Nanobody designs against TFB5

The target is general transcription and DNA repair factor IIH subunit TFB5, from Linum: MVGNASTEGVFIACDILMAQLIIHMNDLKAPSEKFIVRVLDEKHLFVLPDAAGMIRKAISKSRKQNSFQRPS

The starting nanobody, numbered sequentially along its chain, is: QVQLVESGGGLVQPGGSLRLSCAASGFTFSNYLMNWYRQVPGQGLEWVTSISSGGTAFYADSVKGRFTVSRDNPKSTVSLQMNSLKPEDTGVYYCMAVNVFSYDNYHWGQGTQVTVSS

Backbone model:
């Protein structure tokens, strides 16, 4: 008997900082809650479909706040 | 009280090395993406490197292969080993922490001067 496994996923393209934020979020998840299937490179991730909405929302927020301002 | 305190800057000749350190307090360190930025004279603020709680690090192209970032979560510290330094690396280096659950929650250190000059 041959088992087949396929992983549906969504490609995410973002800047390096946002990729790091997403990777960090994944690092904090319990093993059963990990949502990154593969880190393709520093700007490209392959994630589970259930996480894509959350990730796209986070990317949208980051674009508004991507220039972190220093005090003074 | 949130604090980020950088140390280890100084004057070094081209080709030399420095190790920067950033000590963090007042927040749950593991929830924060840790970053190094630098302000180079005559240029804007430049991202240098980031490191996740799990140790995944990315680098600006200008420093790849020369700089190494690390973090020690139990000690709430992040370090930057800078090798093969060039005059263009001269600047003020800032440690920056951003909460991965709320991106408007971020903190800057006061910076440490690195000068690469003969």
């Amino acid at each position: 008997m041959v088992g087949n496994a396929s992983t549906e996923g969504v490609f995410i393209a973002c800047d390096i900082l946002m990729a790091q934020l997403i990777i960090h979020m994944n690092d904090l998840k319990a093993p059963s809650e990990k949502f990154i299937v593969r880190v393709l490179d520093e700007k490209h991730l392959f994630v589970l479909p259930d996480a894509a909405g959350m990730i796209r929302k986070a990317i949208s927020k980051s674009r508004k706040q991507n220039s972190f301002q220093r005090p003074s | 009280q949130v604090q980020l305190v950088e140390s280890g800057g100084g004057l070094v000749q081209p080709g030399g090395s420095l190790r920067l350190s950033c000590a963090a307090s007042g927040f749950t360190f593991s929830n924060y993406l840790m970053n190094w930025y630098r302000q180079v004279p005559g240029q804007g603020l430049e991202w240098v490197t980031s490191i996740s709680s799990g140790g995944t690090a990315f680098y600006a192209d200008s420093v790849k292969g020369r700089f190494t970032v690390s973090r020690d979560n139990p000690k709430s510290t992040v370090s930057l080993q800078m090798n093969s330094l060039k005059p263009e690396d001269t600047g003020v280096y800032y440690c920056m922490a951003v909460n991965v659950f709320s991106y408007d929650n971020y903190h800057w250190g006061q910076g440490t001067q690195v000068t690469v000059s003969s």

Every structure and effect described here is computed, not measured.

1. Q: In the binder's CDR2, Ser53 hydrogen-bonds to target His24, and Phe58 lies against target Ile16, Gln20, Ile23 and Glu42. Do Ser53Leu and Phe58Asp together improve predicted binding?

A: No, they are a regression, and the starting design remains the parent sequence. No reliable pose emerges. Leucine lacks serine's hydroxyl, and aspartate could repel Glu42, so either replacement might be responsible.

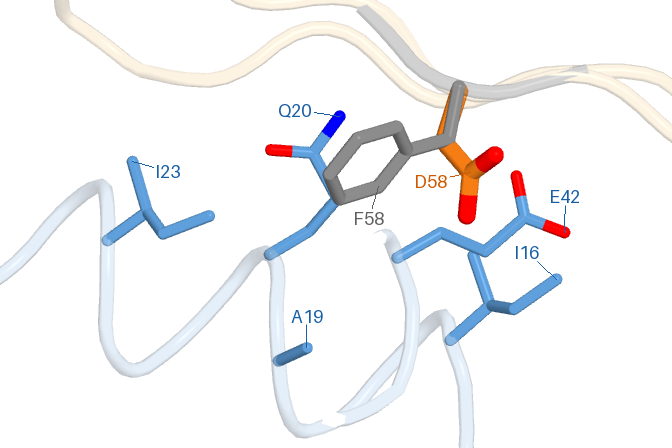
Phe58Asp overlaid on the parent's pose near target Ile16, Gln20, Ile23 and Glu42, with the old side chain gray, the new one orange and target residues blue. Throughout, dashed lines are the polar contacts of just the one model drawn; the text goes by what most predictions agree on, which may be fewer bonds.

2. Q: Binder Ser52 in CDR2 touches target His24 and hydrogen-bonds to Asp27, while Tyr103 in CDR3 meets target Met18, Leu21 and Ser62. Is combining Ser52Thr with Tyr103Trp bad news for predicted binding?

A: No, predicted binding rises, and this design becomes the parent sequence. Threonine keeps serine's contacts, while tryptophan adds target Ile22, Ala58 and Ile59. The larger ring may cover this hydrophobic patch better, though the pair leaves the credit undivided.

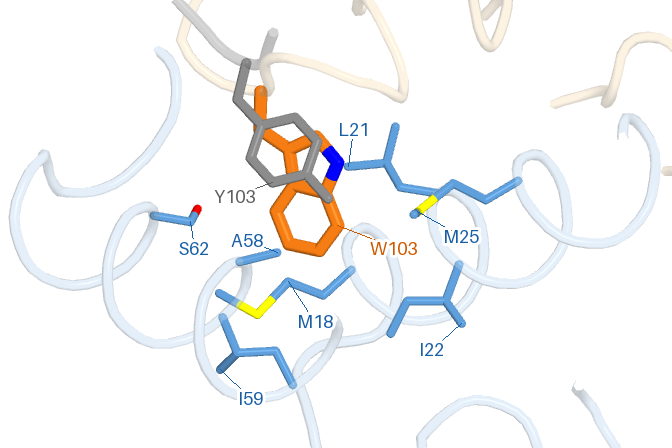
Tyr103Trp beside target Met18, Leu21, Ile22, Ala58, Ile59 and Ser62.

3. Q: Binder Asn31 in CDR1 grazes target His24 and Leu28, and Phe58 rests on target Gln20 and Ile23. Do Asn31Arg and Phe58Tyr disrupt the modelled association?

A: Yes, the modelled association is weakened, and both are discarded. Arginine finds no lasting partner, tyrosine only brushes target Asp27, and binder Thr52 loses its hydrogen bond to that residue. CDR2 may be displaced, but neither replacement can be singled out.

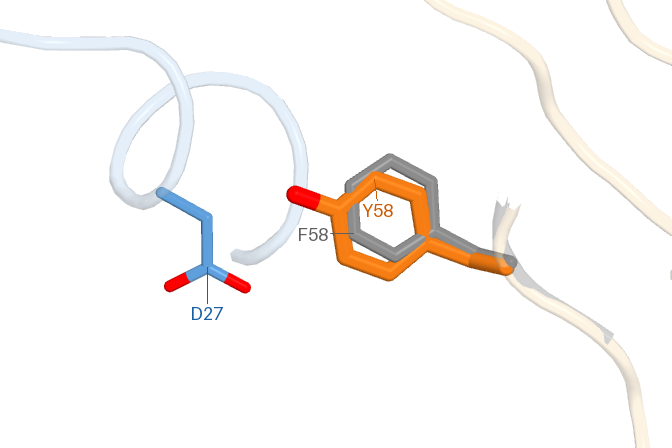
Phe58Tyr near target Asp27, with the parent overlaid on the new pose.

4. Q: Binder Leu33 in CDR1 sits against target Gln20 and Leu21 and makes a backbone hydrogen bond with His24. What is the predicted consequence of Leu33Arg?

A: Greatly reduced binding, so leucine stays. The complex cannot be modelled with confidence. A long, charged side chain probably fits poorly where leucine covers the nonpolar Leu21 on the target's helix.

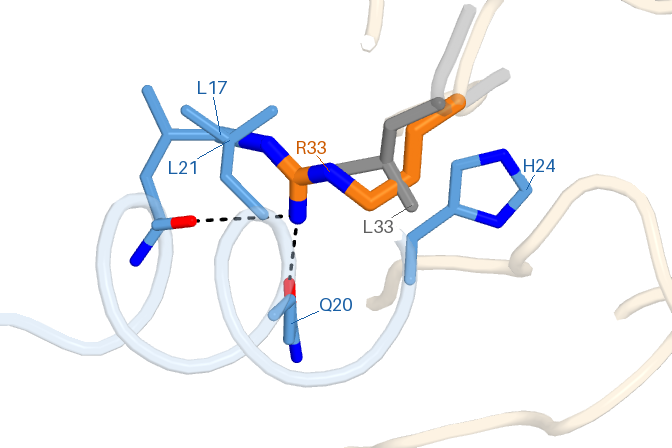
Leu33Arg beside target Leu17, Gln20, Leu21 and His24.

5. Q: Phe58Asn replaces the binder ring that touches target Gln20 and Ile23. Is predicted binding stronger or weaker?

A: Weaker, and the parent sequence stands. Asparagine touches target Ile16 and hydrogen-bonds to Gln20, but leaves Ile23, while binder Trp103 loses target Ile22. The new hydrogen bond apparently does not repay the lost nonpolar contact.

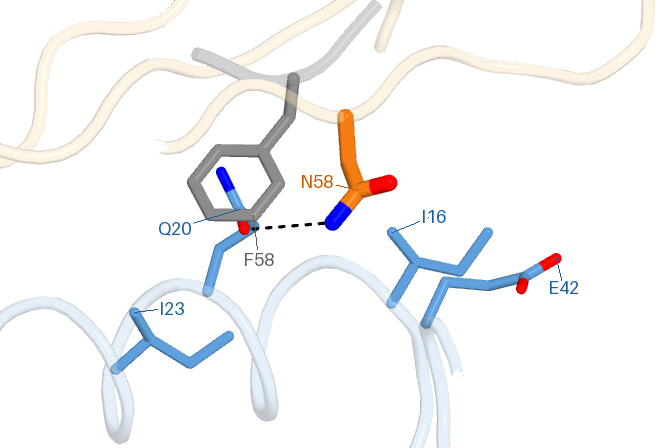
Phe58Asn beside target Ile16, Gln20, Ile23 and Glu42.

6. Q: Binder Phe58 contacts target Gln20 and Ile23, and Trp103 spans target Met18, Leu21, Ile22, Ala58, Ile59 and Ser62. Do Phe58Leu and Trp103His improve predicted binding?

A: No, they are a large regression with no dependable pose, and neither is kept. The smaller, more polar histidine plausibly covers the hydrophobic patch poorly, although leucine may share the blame.

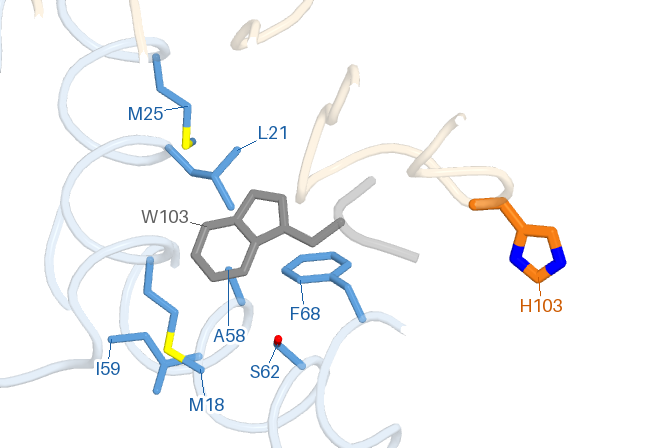
Trp103His overlaid on the parent's pose near target Met18, Leu21, Ala58, Ile59 and Ser62.

7. Q: Binder Val98 in CDR3 touches target Leu21 and Phe68. Is Val98Ile bad news for predicted binding?

A: No, it is good news: predicted binding rises, and Ile98 joins the parent sequence. Isoleucine keeps both contacts and also reaches target Leu17. Its extra carbon likely fills spare room among these three hydrophobic side chains.

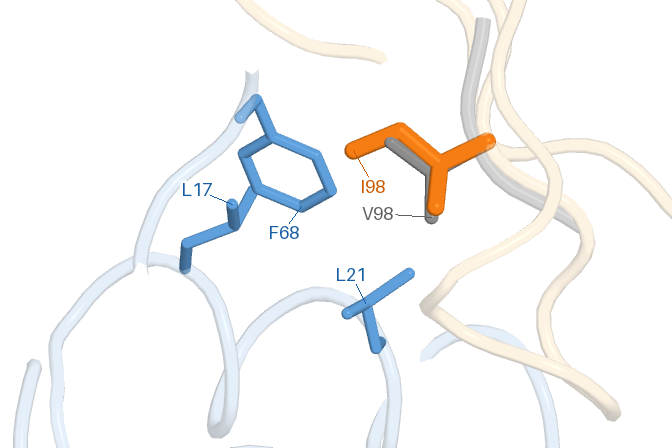
Val98Ile beside target Leu17, Leu21 and Phe68.

8. Q: Binder Ile98 nestles among target Leu17, Leu21 and Phe68. Does Ile98Asn disrupt the modelled association?

A: Yes, severely, so isoleucine is retained. No trustworthy pose is found. Asparagine is similar in size, but its amide would probably give up water without finding hydrogen-bond partners among these oily neighbours.

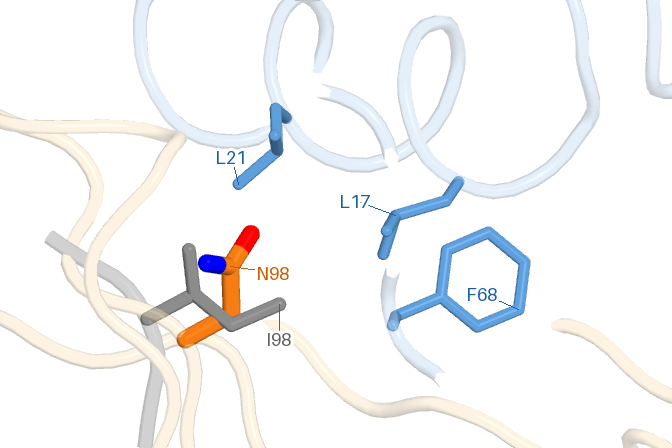
Ile98Asn beside target Leu17, Leu21 and Phe68.

9. Q: Binder Ser50 in CDR2 hydrogen-bonds to target Gln20. What is the predicted consequence of Ser50Asp?

A: Sharply reduced binding, and the parent sequence is unchanged. The binder's placement becomes uncertain. Aspartate can accept a hydrogen bond from glutamine, but its added bulk and charge may be costly where a small, neutral hydroxyl fits.

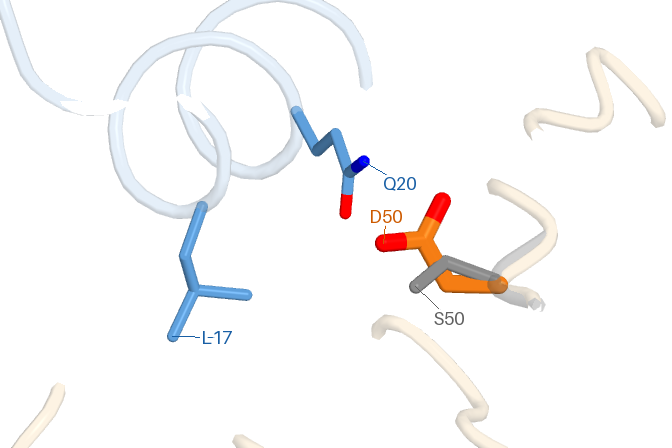
Ser50Asp overlaid on the parent's pose near target Leu17 and Gln20.

10. Q: Ile98Thr alters the binder residue that contacts target Leu17, Leu21 and Phe68. Is predicted binding stronger or weaker?

A: Much weaker, with no reliable pose, so Ile98 stays. Threonine is shaped like the original valine, with a hydroxyl in place of one methyl. Taken with asparagine, this suggests that the site needs nonpolar character as well as a suitable shape.

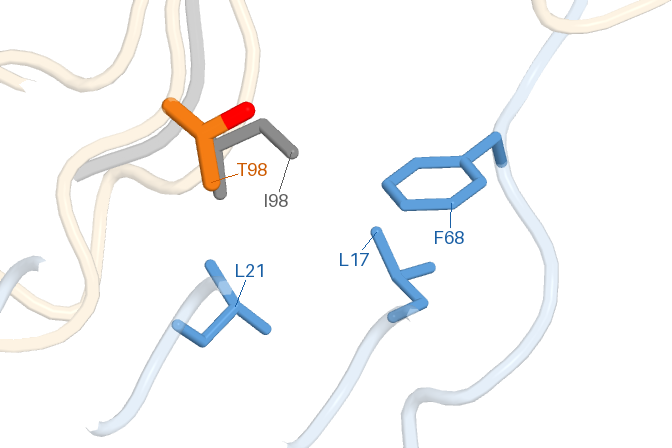
Ile98Thr beside target Leu17, Leu21 and Phe68.

11. Q: Binder Phe58 still lies against target Gln20 and Ile23. Does Phe58Pro improve predicted binding?

A: Yes, by a large margin, and this design becomes the parent sequence. Proline touches target Ile16, Gln20 and Glu42. Binder Trp47 gains contact with Ile16, and binder Ser50 and Thr52 settle against Gln20, though a few contacts elsewhere disappear. The compact, rigid ring may seat CDR2 more snugly on the helix. Smaller size alone seems insufficient, given the result with asparagine.

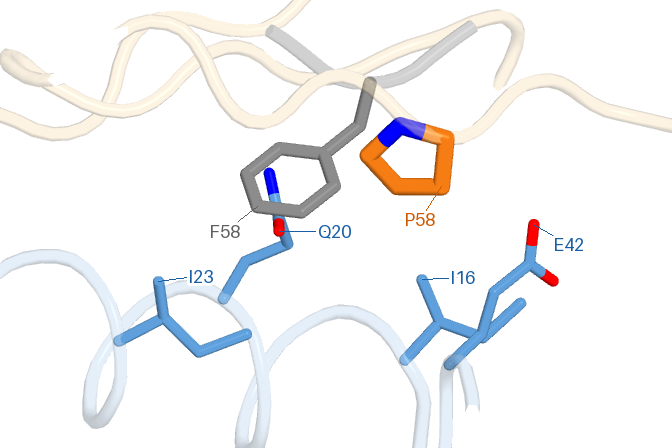
Phe58Pro beside target Ile16, Gln20, Ile23 and Glu42.

12. Q: Binder Leu33 covers target Gln20 and Leu21. Is Leu33Gly bad news for predicted binding?

A: Yes, predicted binding suffers badly, and leucine is kept. Glycine merely skims target His24, and hydrogen bonds vanish between binder Ser50 and target Gln20, and between binder Tyr94 and target Arg70. Together with arginine, this suggests that position 33 needs nonpolar bulk.

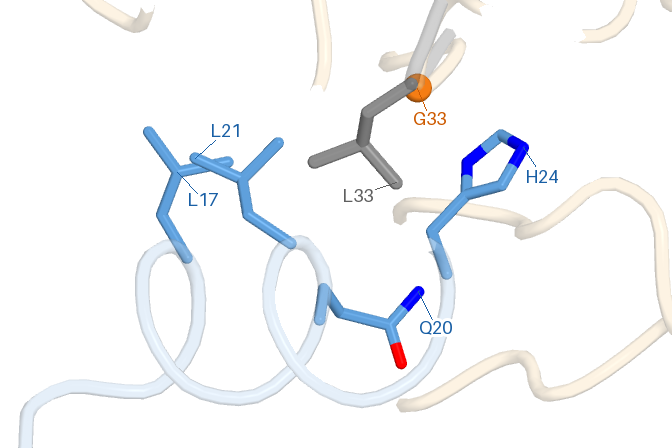
Leu33Gly beside target Leu17, Gln20, Leu21 and His24.

13. Q: Binder Thr52 touches target Gln20, Ile23 and His24 and hydrogen-bonds to Asp27. Does Thr52Asp disrupt the modelled association?

A: Yes, greatly, so threonine remains. No convincing pose results. Serine and threonine can both donate a hydrogen bond to Asp27, whereas a charged aspartate cannot and would probably repel it.

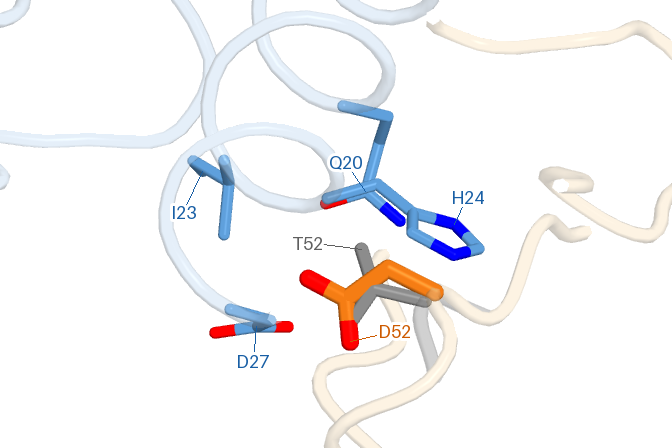
Thr52Asp overlaid on the parent's pose near target Gln20, Ile23, His24 and Asp27.

14. Q: Binder Ser30 in CDR1 makes a backbone hydrogen bond with target His24. What is the predicted consequence of Ser30His?

A: Essentially unaltered binding, and the parent sequence is retained. Histidine preserves that bond, probably because it does not depend on the side chain at position 30. Binder Tyr106 loses a hydrogen bond to the backbone of target Gln69, at no evident cost.

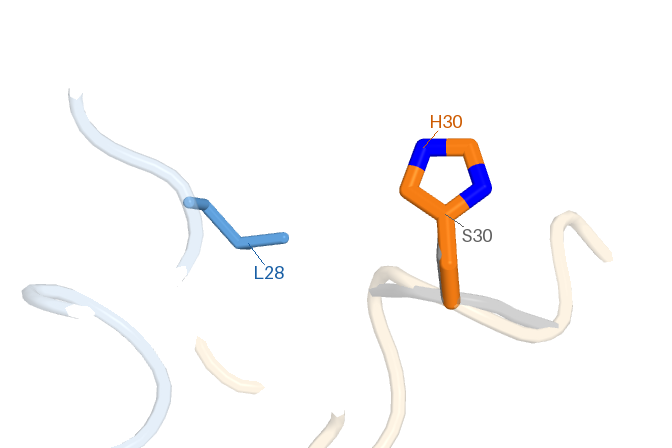
Ser30His near target Leu28.

15. Q: Binder Ile51 in CDR2 has only marginal contact with target Gln20. With Ile51Leu, is predicted binding stronger or weaker?

A: Neither; it is about equal, and isoleucine stays. Leucine just grazes target Gln20 and His24, and binder Tyr106 again loses its bond to target Gln69. Exchanging similar side chains with so little target contact presumably matters little.

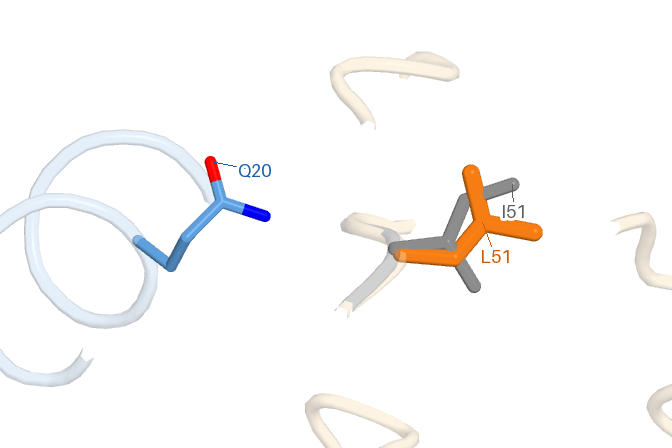
Ile51Leu near target Gln20.

16. Q: Ser30Asp puts a negative charge at the binder position that makes a backbone hydrogen bond with target His24. Does it improve predicted binding?

A: No, predicted binding is neither better nor worse, so serine remains. The bond persists, as it does with histidine. Three quite different side chains fare alike, suggesting that the main chain does the work here.

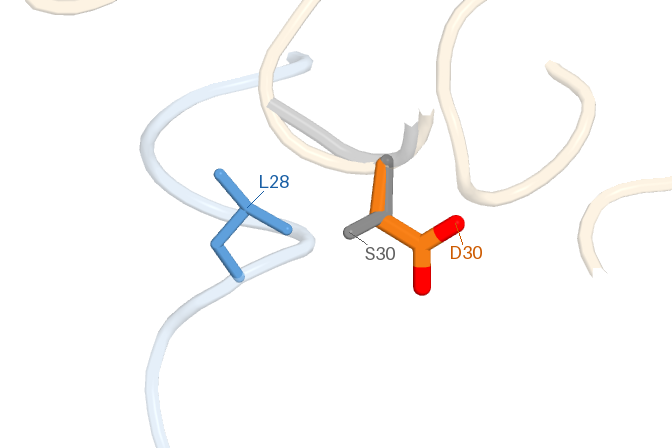
Ser30Asp near target Leu28.

17. Q: Binder Trp103 lies against target Met18, Leu21, Ile22, Ala58 and Ser62. Is the reversion Trp103Tyr bad news for predicted binding?

A: Yes, predicted binding suffers, and tryptophan is kept. Tyrosine holds the other contacts but loses Ile22. This lone replacement shows that the predictions prefer tryptophan in the current parent sequence, probably for its broader hydrophobic face.

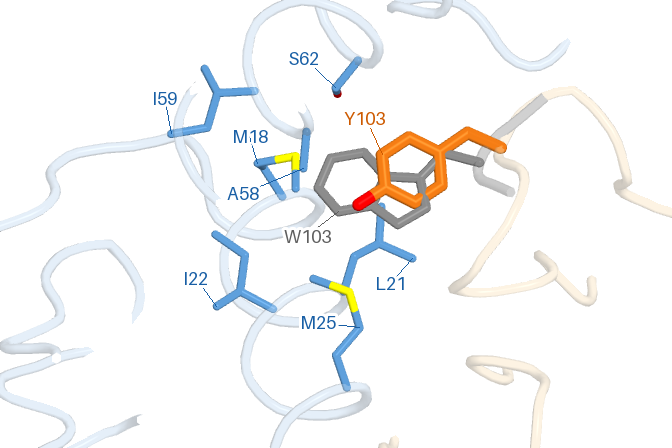
Trp103Tyr beside target Met18, Leu21, Ile22, Ala58 and Ser62.

The best design overall comes from design 11 and carries Ser52Thr, Phe58Pro, Val98Ile and Tyr103Trp. It is predicted to bind far better than the starting nanobody, with a confidently modelled interface.

Its sequence is: QVQLVESGGGLVQPGGSLRLSCAASGFTFSNYLMNWYRQVPGQGLEWVTSITSGGTAPYADSVKGRFTVSRDNPKSTVSLQMNSLKPEDTGVYYCMAINVFSWDNYHWGQGTQVTVSS

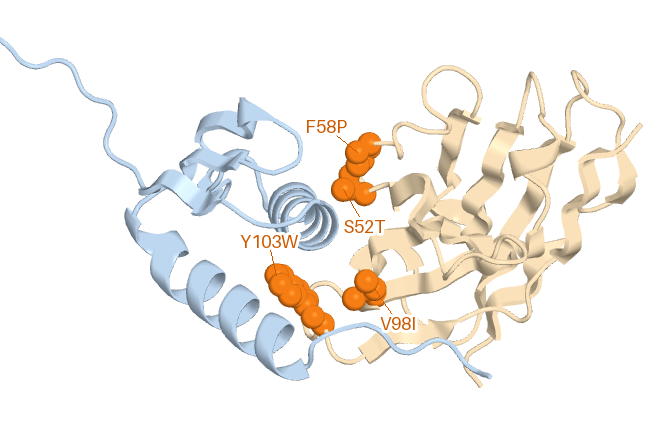
The whole final complex, with the target pale blue, the binder pale orange and the side chains that differ from the start as orange spheres.

Against this target, the predictions favor nonpolar side chains gathered around its Leu21. Binder position 33 is best served by leucine, 98 by an isoleucine that reaches target Leu17 and Phe68, and 103 by a tryptophan that extends to target Ile22. In CDR2, they favor small hydroxyl-bearing residues at 50 and 52, bonded to target Gln20 and Asp27 respectively, and proline at 58 beside target Ile16. Binder Tyr94, Met96, Tyr106 and Trp108 also hold the target loop from Phe68 to Pro71, though their alternatives are untested.

Binder positions 30 and 51 tolerate the replacements tried, without gain. The predictions argue against arginine or glycine at 33, aspartate at 50 or 52, asparagine at 58, polar residues at 98 and a smaller ring at 103.